The target is a fibrinogen C-terminal domain from human contactin-associated protein-like 4.

Target sequence: NSIYEQSCEAYKHRGNTSGFYYIDSDGSGPLEPFLLYCNMTETAWTIIQHNGSDLTRVRNTNPENPYAGFFEYVASMEQLQATINRAEHCEQEFTYYCKKSRLVNKQDGTPLSWWVGRTNETQTYWGGSSPDLQKCTCGLEGNCIDSQYYCNCDADRNEWTNDTGLLAYKEHLPVTKIVITDTGRLHSEAAYKLGPLLCQGDRSFW

Starting minibinder: MIKFSEEALNDPRSLARLLRGESMEEAKKVFEFFQKPDFNDEEFEEMYKLFLKFLEEEKKKNQ

Predicted complex (target, then binder):
């Protein structure tokens, strides 16, 4: 049997405070324990880092010559799946800085960028927990810089803006791949940043 | 003194507006990340000064 708890929440219930802990997500099962940071100030948050850069520029793309970025995490996909399934909630922040670079091509419904997560399926939402909606957070909240569009970047301005959102449908997380195709037009510039996977709670306590 | 076109000033202005809620350290990091490769050191320094001025103005609007 494992001497390690199965979640950050379990360590919190023992009275532990924030710090690094070994987590054995399947207990005495075949998955090896792995070291994670637990933020346990209120509810326990598990923080799972990936190998991606803080900011990454994307240049000179079009639909026939896309950019693909891949993310590897500090845990195996099997360990991640066990951790995510046990958690009550998971989220991952994504930010796209853009100038003359569209994110979701709302006009004809054909996406210009998409991401892939744990299910290996293409996803075209950029915020919230409603996968069927092709919107950024500003589109969900009704506060995009141009109300005709569901993402700030889709206004296609010749000035910097961004779309920042929390991807919060945990069944699709973590993000493993991002594809970007609209950085090759005149004056186009773009960069993105993907945050760590953040998971909260432990369903075994409810 | 170097004079920039209104089009060239869009970058520092829009970045300042965008980054007004960030710490000064983070805002500077992001501006430097988007440094134009065809500016010489003098052009960059003047543009950076303008960015910092615009950023300070934008942060005062949030107070």
């Amino acid at each position: 049997n494992s001497i390690y708890e199965q979640s950050c929440e379990a360590y919190k219930h023992r009275g532990n405070t924030s710090g690094f802990y070994y987590i054995d997500s399947d207990g005495s099962g075949p998955l090896e324990p792995f070291l994670l940071y637990c933020n346990m100030t209120e509810t326990a948050w598990t923080i799972i880092q990936h190998n991606g850069s803080d900011l990454t520029r994307v240049r000179n793309t079009n639909p026939e010559n896309p950019y693909a970025g891949f993310f590897e995490y500090v845990a195996s996909m099997e360990q991640l799946q066990a951790t995510i399934n046990r958690a009550e909630h998971c989220e991952q922040e994504f930010t796209y800085y853009c100038k003359k670079s569209r994110l979701v091509n709302k006009q004809d419904g054909t996406p210009l960028s998409w991401w892939v997560g744990r299910t290996n399926e293409t996803q075209t939402y950029w915020g919230g927990s409603s996968p069927d909606l092709q919107k950024c957070t500003c589109g969900l909240e009704g506060n995009c810089i141009d109300s005709q569009y569901y993402c700030n970047c889709d206004a296609d301005r010749n000035e910097w803006t961004n779309d920042t959102g929390l991807l919060a449908y945990k069944e699709h997380l973590p993000v493993t791949k991002i594809v970007i195709t609209d950085t090759g037009r005149l004056h186009s510039e773009a960069a993105y940043k993907l945050g760590p996977l953040l998971c909260q709670g432990d369903r075994s306590f409810w | 003194m170097i004079k920039f076109s209104e089009e060239a000033l869009n970058d520092p202005r829009s970045l300042a507006r965008l980054l007004r809620g960030e710490s000064m350290e983070e805002a500077k990091k992001v501006f430097e990340f988007f440094q134009k490769p065809d500016f010489n050191d003098e052009e960059f320094e003047e543009m950076y000064k303008l960015f910092l001025k615009f950023l300070e103005e934008e942060k005062k609007k949030n107070q």

All structures and effects on binding described here are computed, not measured.

What happens when binder Leu18 changes to Ile and Gln35 to Phe? Leu18, in helix 1, rests against target Tyr97, Thr161 and Asn162, while Gln35, in helix 2, grazes target Arg57. The pair scores above the start and is carried forward. Ile18 keeps those neighbors and here also reaches target Trp160, whereas Phe35 makes no lasting contact. Isoleucine may fit these strands better, but this step cannot separate the two changes.

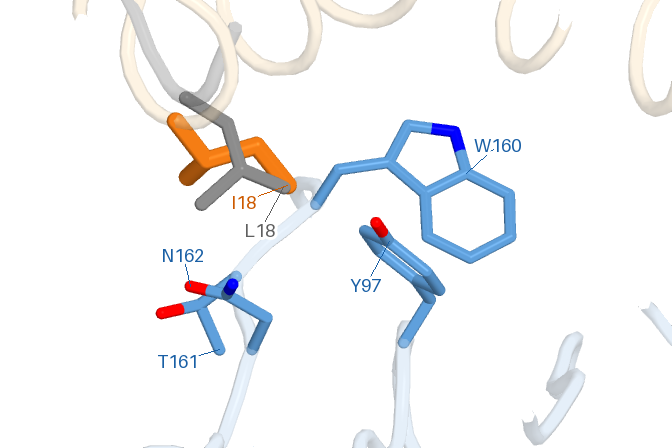
Leu18 to Ile beside target Tyr97, Trp160, Thr161 and Asn162, with the old side chain gray, the new one orange and target residues blue. Only one of the repeated predictions is pictured each time, with dashes for its possible hydrogen bonds; the text counts only contacts that most of the models share.

How does helix 1 respond to Leu15 to Trp with Ile18 to Tyr? Both old residues touch target Trp160, and Ile18 also meets Tyr97, Thr161 and Asn162. The prediction is about level with the best design so far, which stays. Trp15 spans target Tyr97 and Trp160, and Tyr18 hydrogen-bonds to target Tyr97 and Asn162. However, the binder shifts and its Asp11 loses a salt bridge to target Lys99, perhaps offsetting the new contacts.

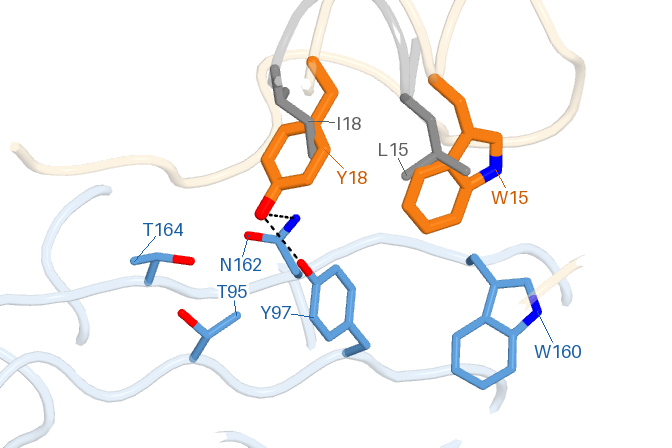
Leu15 to Trp and Ile18 to Tyr near target Tyr97, Trp160 and Asn162, with the old binder overlaid on the new pose.

What comes of Pro12 to Ala, at a helix 1 position with no stable target contact? The result is a predicted gain, and Ala12 is kept. Alanine makes no stable contact either, so the interface offers no explanation. Proline lacks the amide hydrogen used in helical hydrogen bonds, and replacing it may steady the helix.

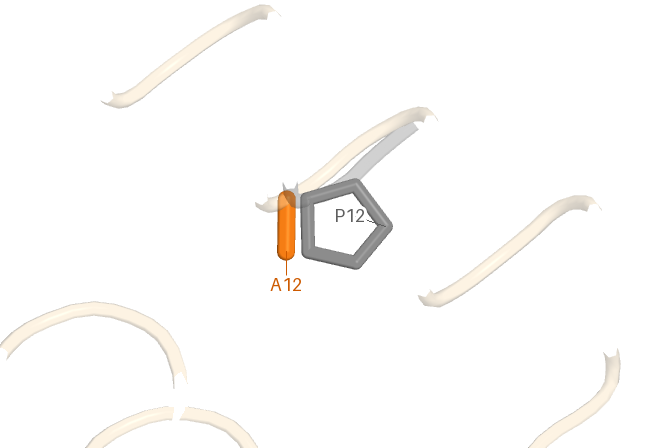
Pro12 to Ala, with no target residue near enough to draw.

Where do Asp38 to Tyr in helix 2 and Tyr48 to Glu in helix 3 leave the design? Neither original residue consistently touches the target. The variant roughly ties with the best design so far and is set aside. Tyr38 lies against target Glu189 and hydrogen-bonds to it, while Glu48 finds no partner. Binder Phe33 and Phe34 lose some packing, which may cancel any benefit.

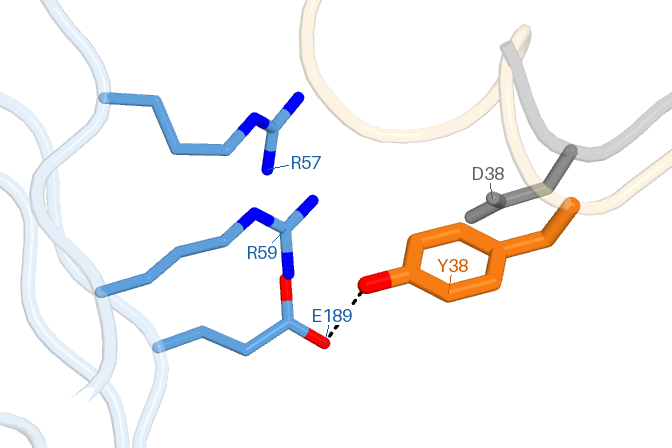
Asp38 to Tyr near target Arg57, Arg59 and Glu189.

What does Ile18 to Leu do alone? In the best design so far, Ile18 sits against target Tyr97, Thr161 and Asn162. Leucine comes out behind in the prediction, so Ile18 stays. Leu18 touches the same residues plus target Trp160, although binder Leu15 loses its contact with that ring. This isolates a preference for isoleucine, possibly because branching nearer the backbone suits the local packing.

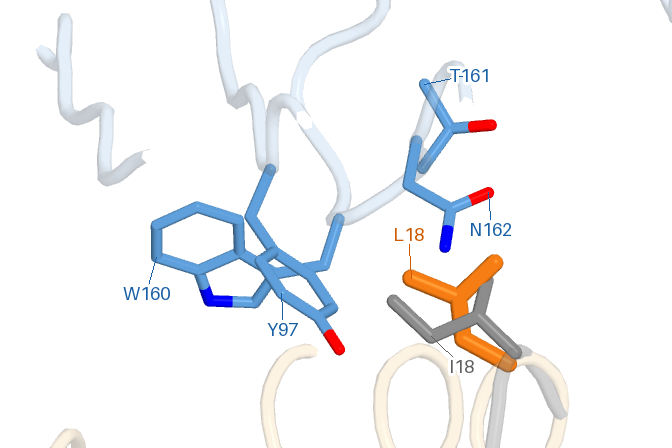
Ile18 to Leu beside target Tyr97, Trp160, Thr161 and Asn162.

How does Ser14 to Leu fare alongside Ile18 to Asn? Ser14, a helical turn from Ile18 and its patch around target Tyr97, nestles against target Glu159 and Trp160 and hydrogen-bonds to the Trp160 backbone. The calculation strongly disfavors the pair, and it is dropped. The binder cannot be placed reliably, so its new contacts are unknown. Leucine adds bulk and removes a hydroxyl, while asparagine puts a polar group where a hydrophobic one packed. Either could be responsible.

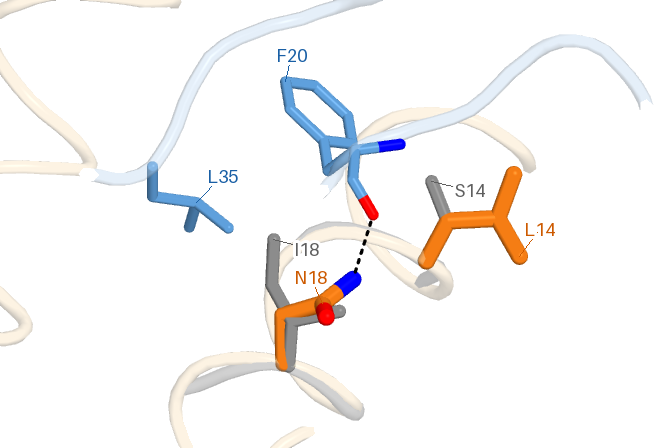
Ser14 to Leu and Ile18 to Asn with target Phe20 and Leu35, the old binder overlaid on the new pose.

What follows from Arg20 to Asn with Glu26 to Asn? Arg20, in a binder loop, has no regular target partner, while Glu26, in helix 2, forms a salt bridge with target Lys193. The prediction hardly moves, and neither change is kept. Neither asparagine holds a target contact, which suggests that this salt bridge contributes little.

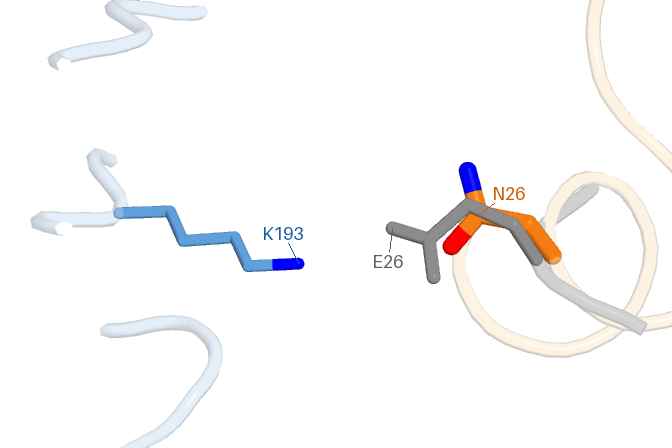
Glu26 to Asn near target Lys193.

What if helix 1 takes Asp11 to Trp and Ser14 to Phe? Asp11 pairs with target Lys99 and leans on Trp160, whose backbone hydrogen-bonds to binder Ser14. The variant scores far below the best design so far and is discarded. No dependable bound arrangement emerges. Two large rings replace small polar groups, so crowding and lost polar bonds are plausible causes, though neither change is isolated.

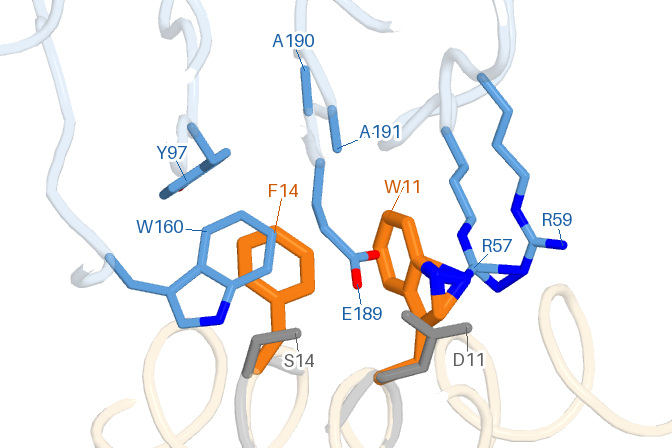
Asp11 to Trp and Ser14 to Phe with target Arg57, Tyr97 and Trp160, the old binder overlaid on the new pose.

How does Phe33 to Val turn out? This helix 2 ring lies across target Leu55, Thr56, Arg57 and Ala191. The change brings a predicted loss, and Phe33 remains. Valine still touches target Leu55 and Arg57, with a backbone hydrogen bond to the latter, but misses Thr56 and Ala191. It is probably too short to cover this surface.

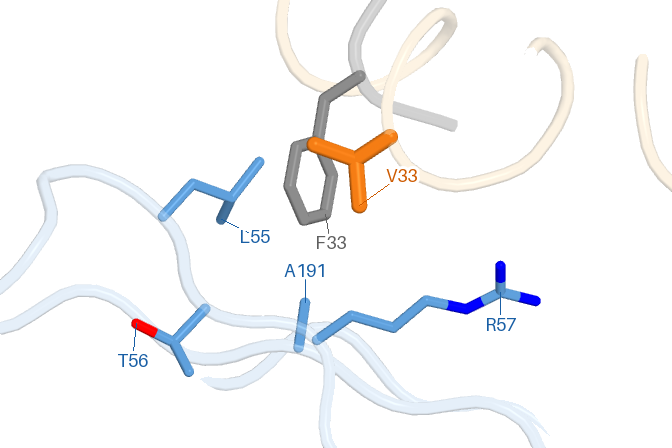
Phe33 to Val beside target Leu55, Thr56, Arg57 and Ala191.

What is the effect of Leu19 to Trp with Glu26 to Arg? Leu19, in helix 1, only brushes target Tyr97, and Glu26 pairs with target Lys193. The combination comes out slightly ahead in the prediction and becomes the best design so far. Trp19 settles against target Tyr97, and Arg26 bridges to target Asp54, despite the like charge of Lys193 nearby. Binder Lys29 loses its own bridge to that aspartate, while binder Asp38 gains one to target Arg59. Aromatic packing or the rearranged charges could explain the small gain.

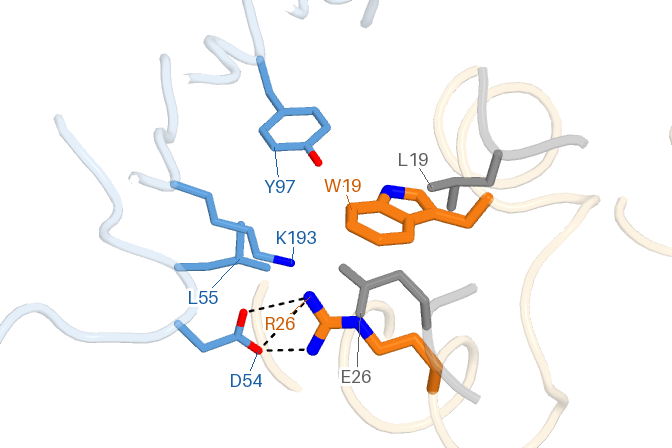
Leu19 to Trp and Glu26 to Arg near target Asp54, Tyr97 and Lys193.

How does Asp11 to Trp do when paired with Phe34 to Asp? Asp11 contacts target Lys99 and Trp160. Phe34, in helix 2, presses on target Trp160 and Ala191, and its backbone hydrogen-bonds to target Arg57. The predicted loss is large, and neither change is retained. The binder's position becomes too uncertain to read contacts from. Removing a salt bridge or putting a charge against a nonpolar patch could each be costly.

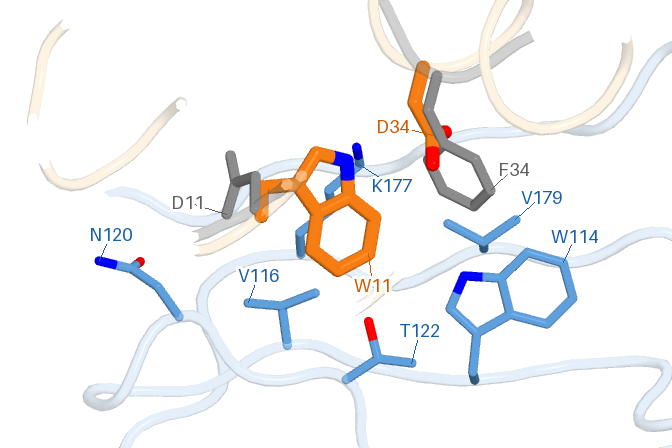
Asp11 to Trp and Phe34 to Asp with target Trp114, Val116 and Lys177, the old binder overlaid on the new pose.

What about Arg26 to Tyr, which replaces the binder's salt bridge partner for target Asp54? The two designs score about the same, so Arg26 stays. Tyrosine hydrogen-bonds to target Asp54 and places no positive charge beside Lys193, which may be an even trade.

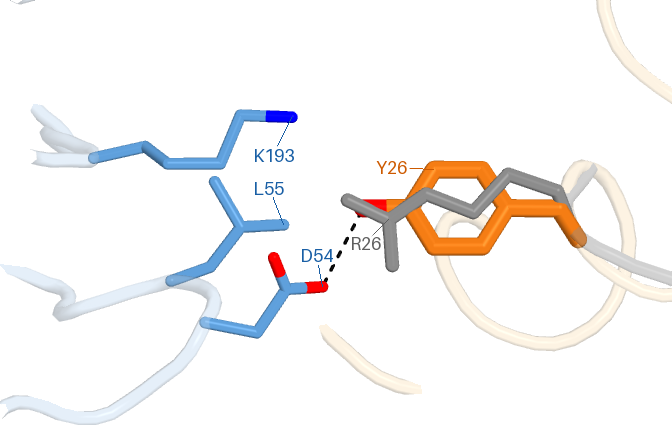
Arg26 to Tyr near target Asp54, Leu55 and Lys193.

Where does Phe33 to Trp land? In the best design so far, Phe33 covers target Leu55, Thr56 and Arg57. Tryptophan comes out far behind in the prediction and is not adopted. It touches the same residues, while binder Phe34 loses contact with target Ala191. The larger ring may displace its neighbor, though the contacts hardly explain so large a drop.

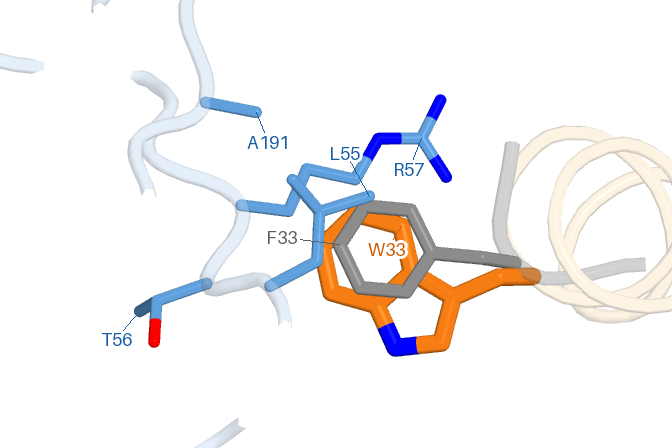
Phe33 to Trp beside target Leu55, Thr56, Arg57 and Ala191.

What does the calculation make of Phe34 to Tyr? The old ring meets target Trp160 and Ala191, with its backbone hydrogen-bonded to target Arg57. The change is heavily disfavored, and Phe34 stays. Tyrosine preserves all these contacts, so they do not account for the result. Its hydroxyl may be buried without a good partner.

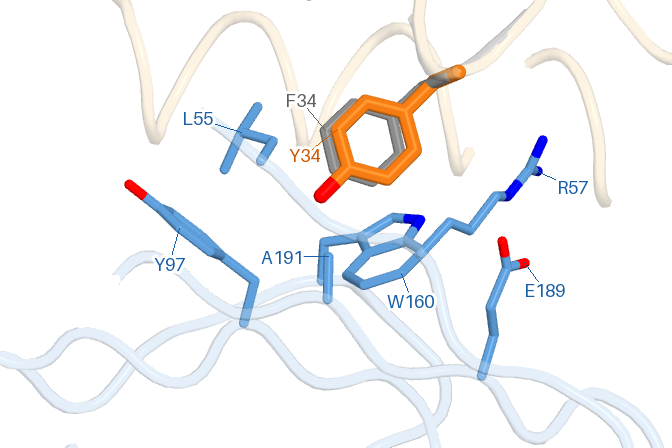
Phe34 to Tyr near target Arg57, Tyr97, Trp160 and Ala191.

The best design overall combines Pro12 to Ala, Leu18 to Ile, Leu19 to Trp, Glu26 to Arg and Gln35 to Phe. It scores far above the start, with a confidently predicted interface.

Final sequence: MIKFSEEALNDARSLARIWRGESMERAKKVFEFFFKPDFNDEEFEEMYKLFLKFLEEEKKKNQ

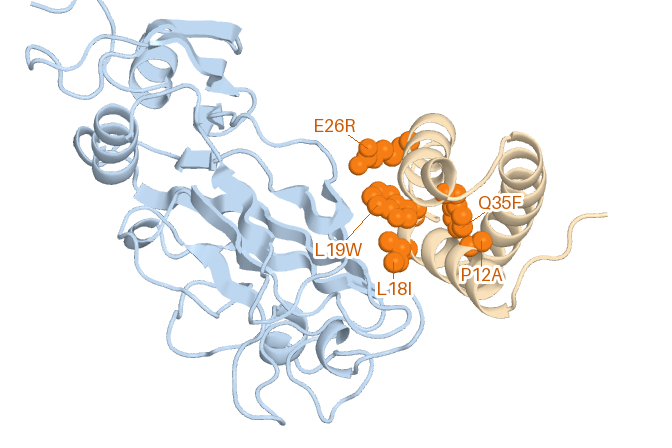
The final complex, with the target pale blue, the binder pale orange and side chains that differ from the start as orange spheres.

Against this target, the predictions favor closely fitted hydrophobic side chains on helices 1 and 2. Binder position 33 prefers phenylalanine to valine or tryptophan over target Leu55 to Arg57, and position 34 prefers it to tyrosine against target Trp160 and Ala191. Near target Tyr97, isoleucine is favored over leucine at binder position 18. Alanine is favored over proline at position 12, even without a target contact.

The calculations also support keeping binder Asp11 beside target Lys99 and the small, polar Ser14 against the target's Trp160 backbone, although bulky replacements at these positions appear only in paired changes. Binder Trp19 and Arg26 together add a slight predicted gain, but position 26 seems tolerant, and Phe35 has no demonstrated benefit of its own. The main things to avoid are extra bulk at positions 11, 14 and 33 and a polar group at position 34.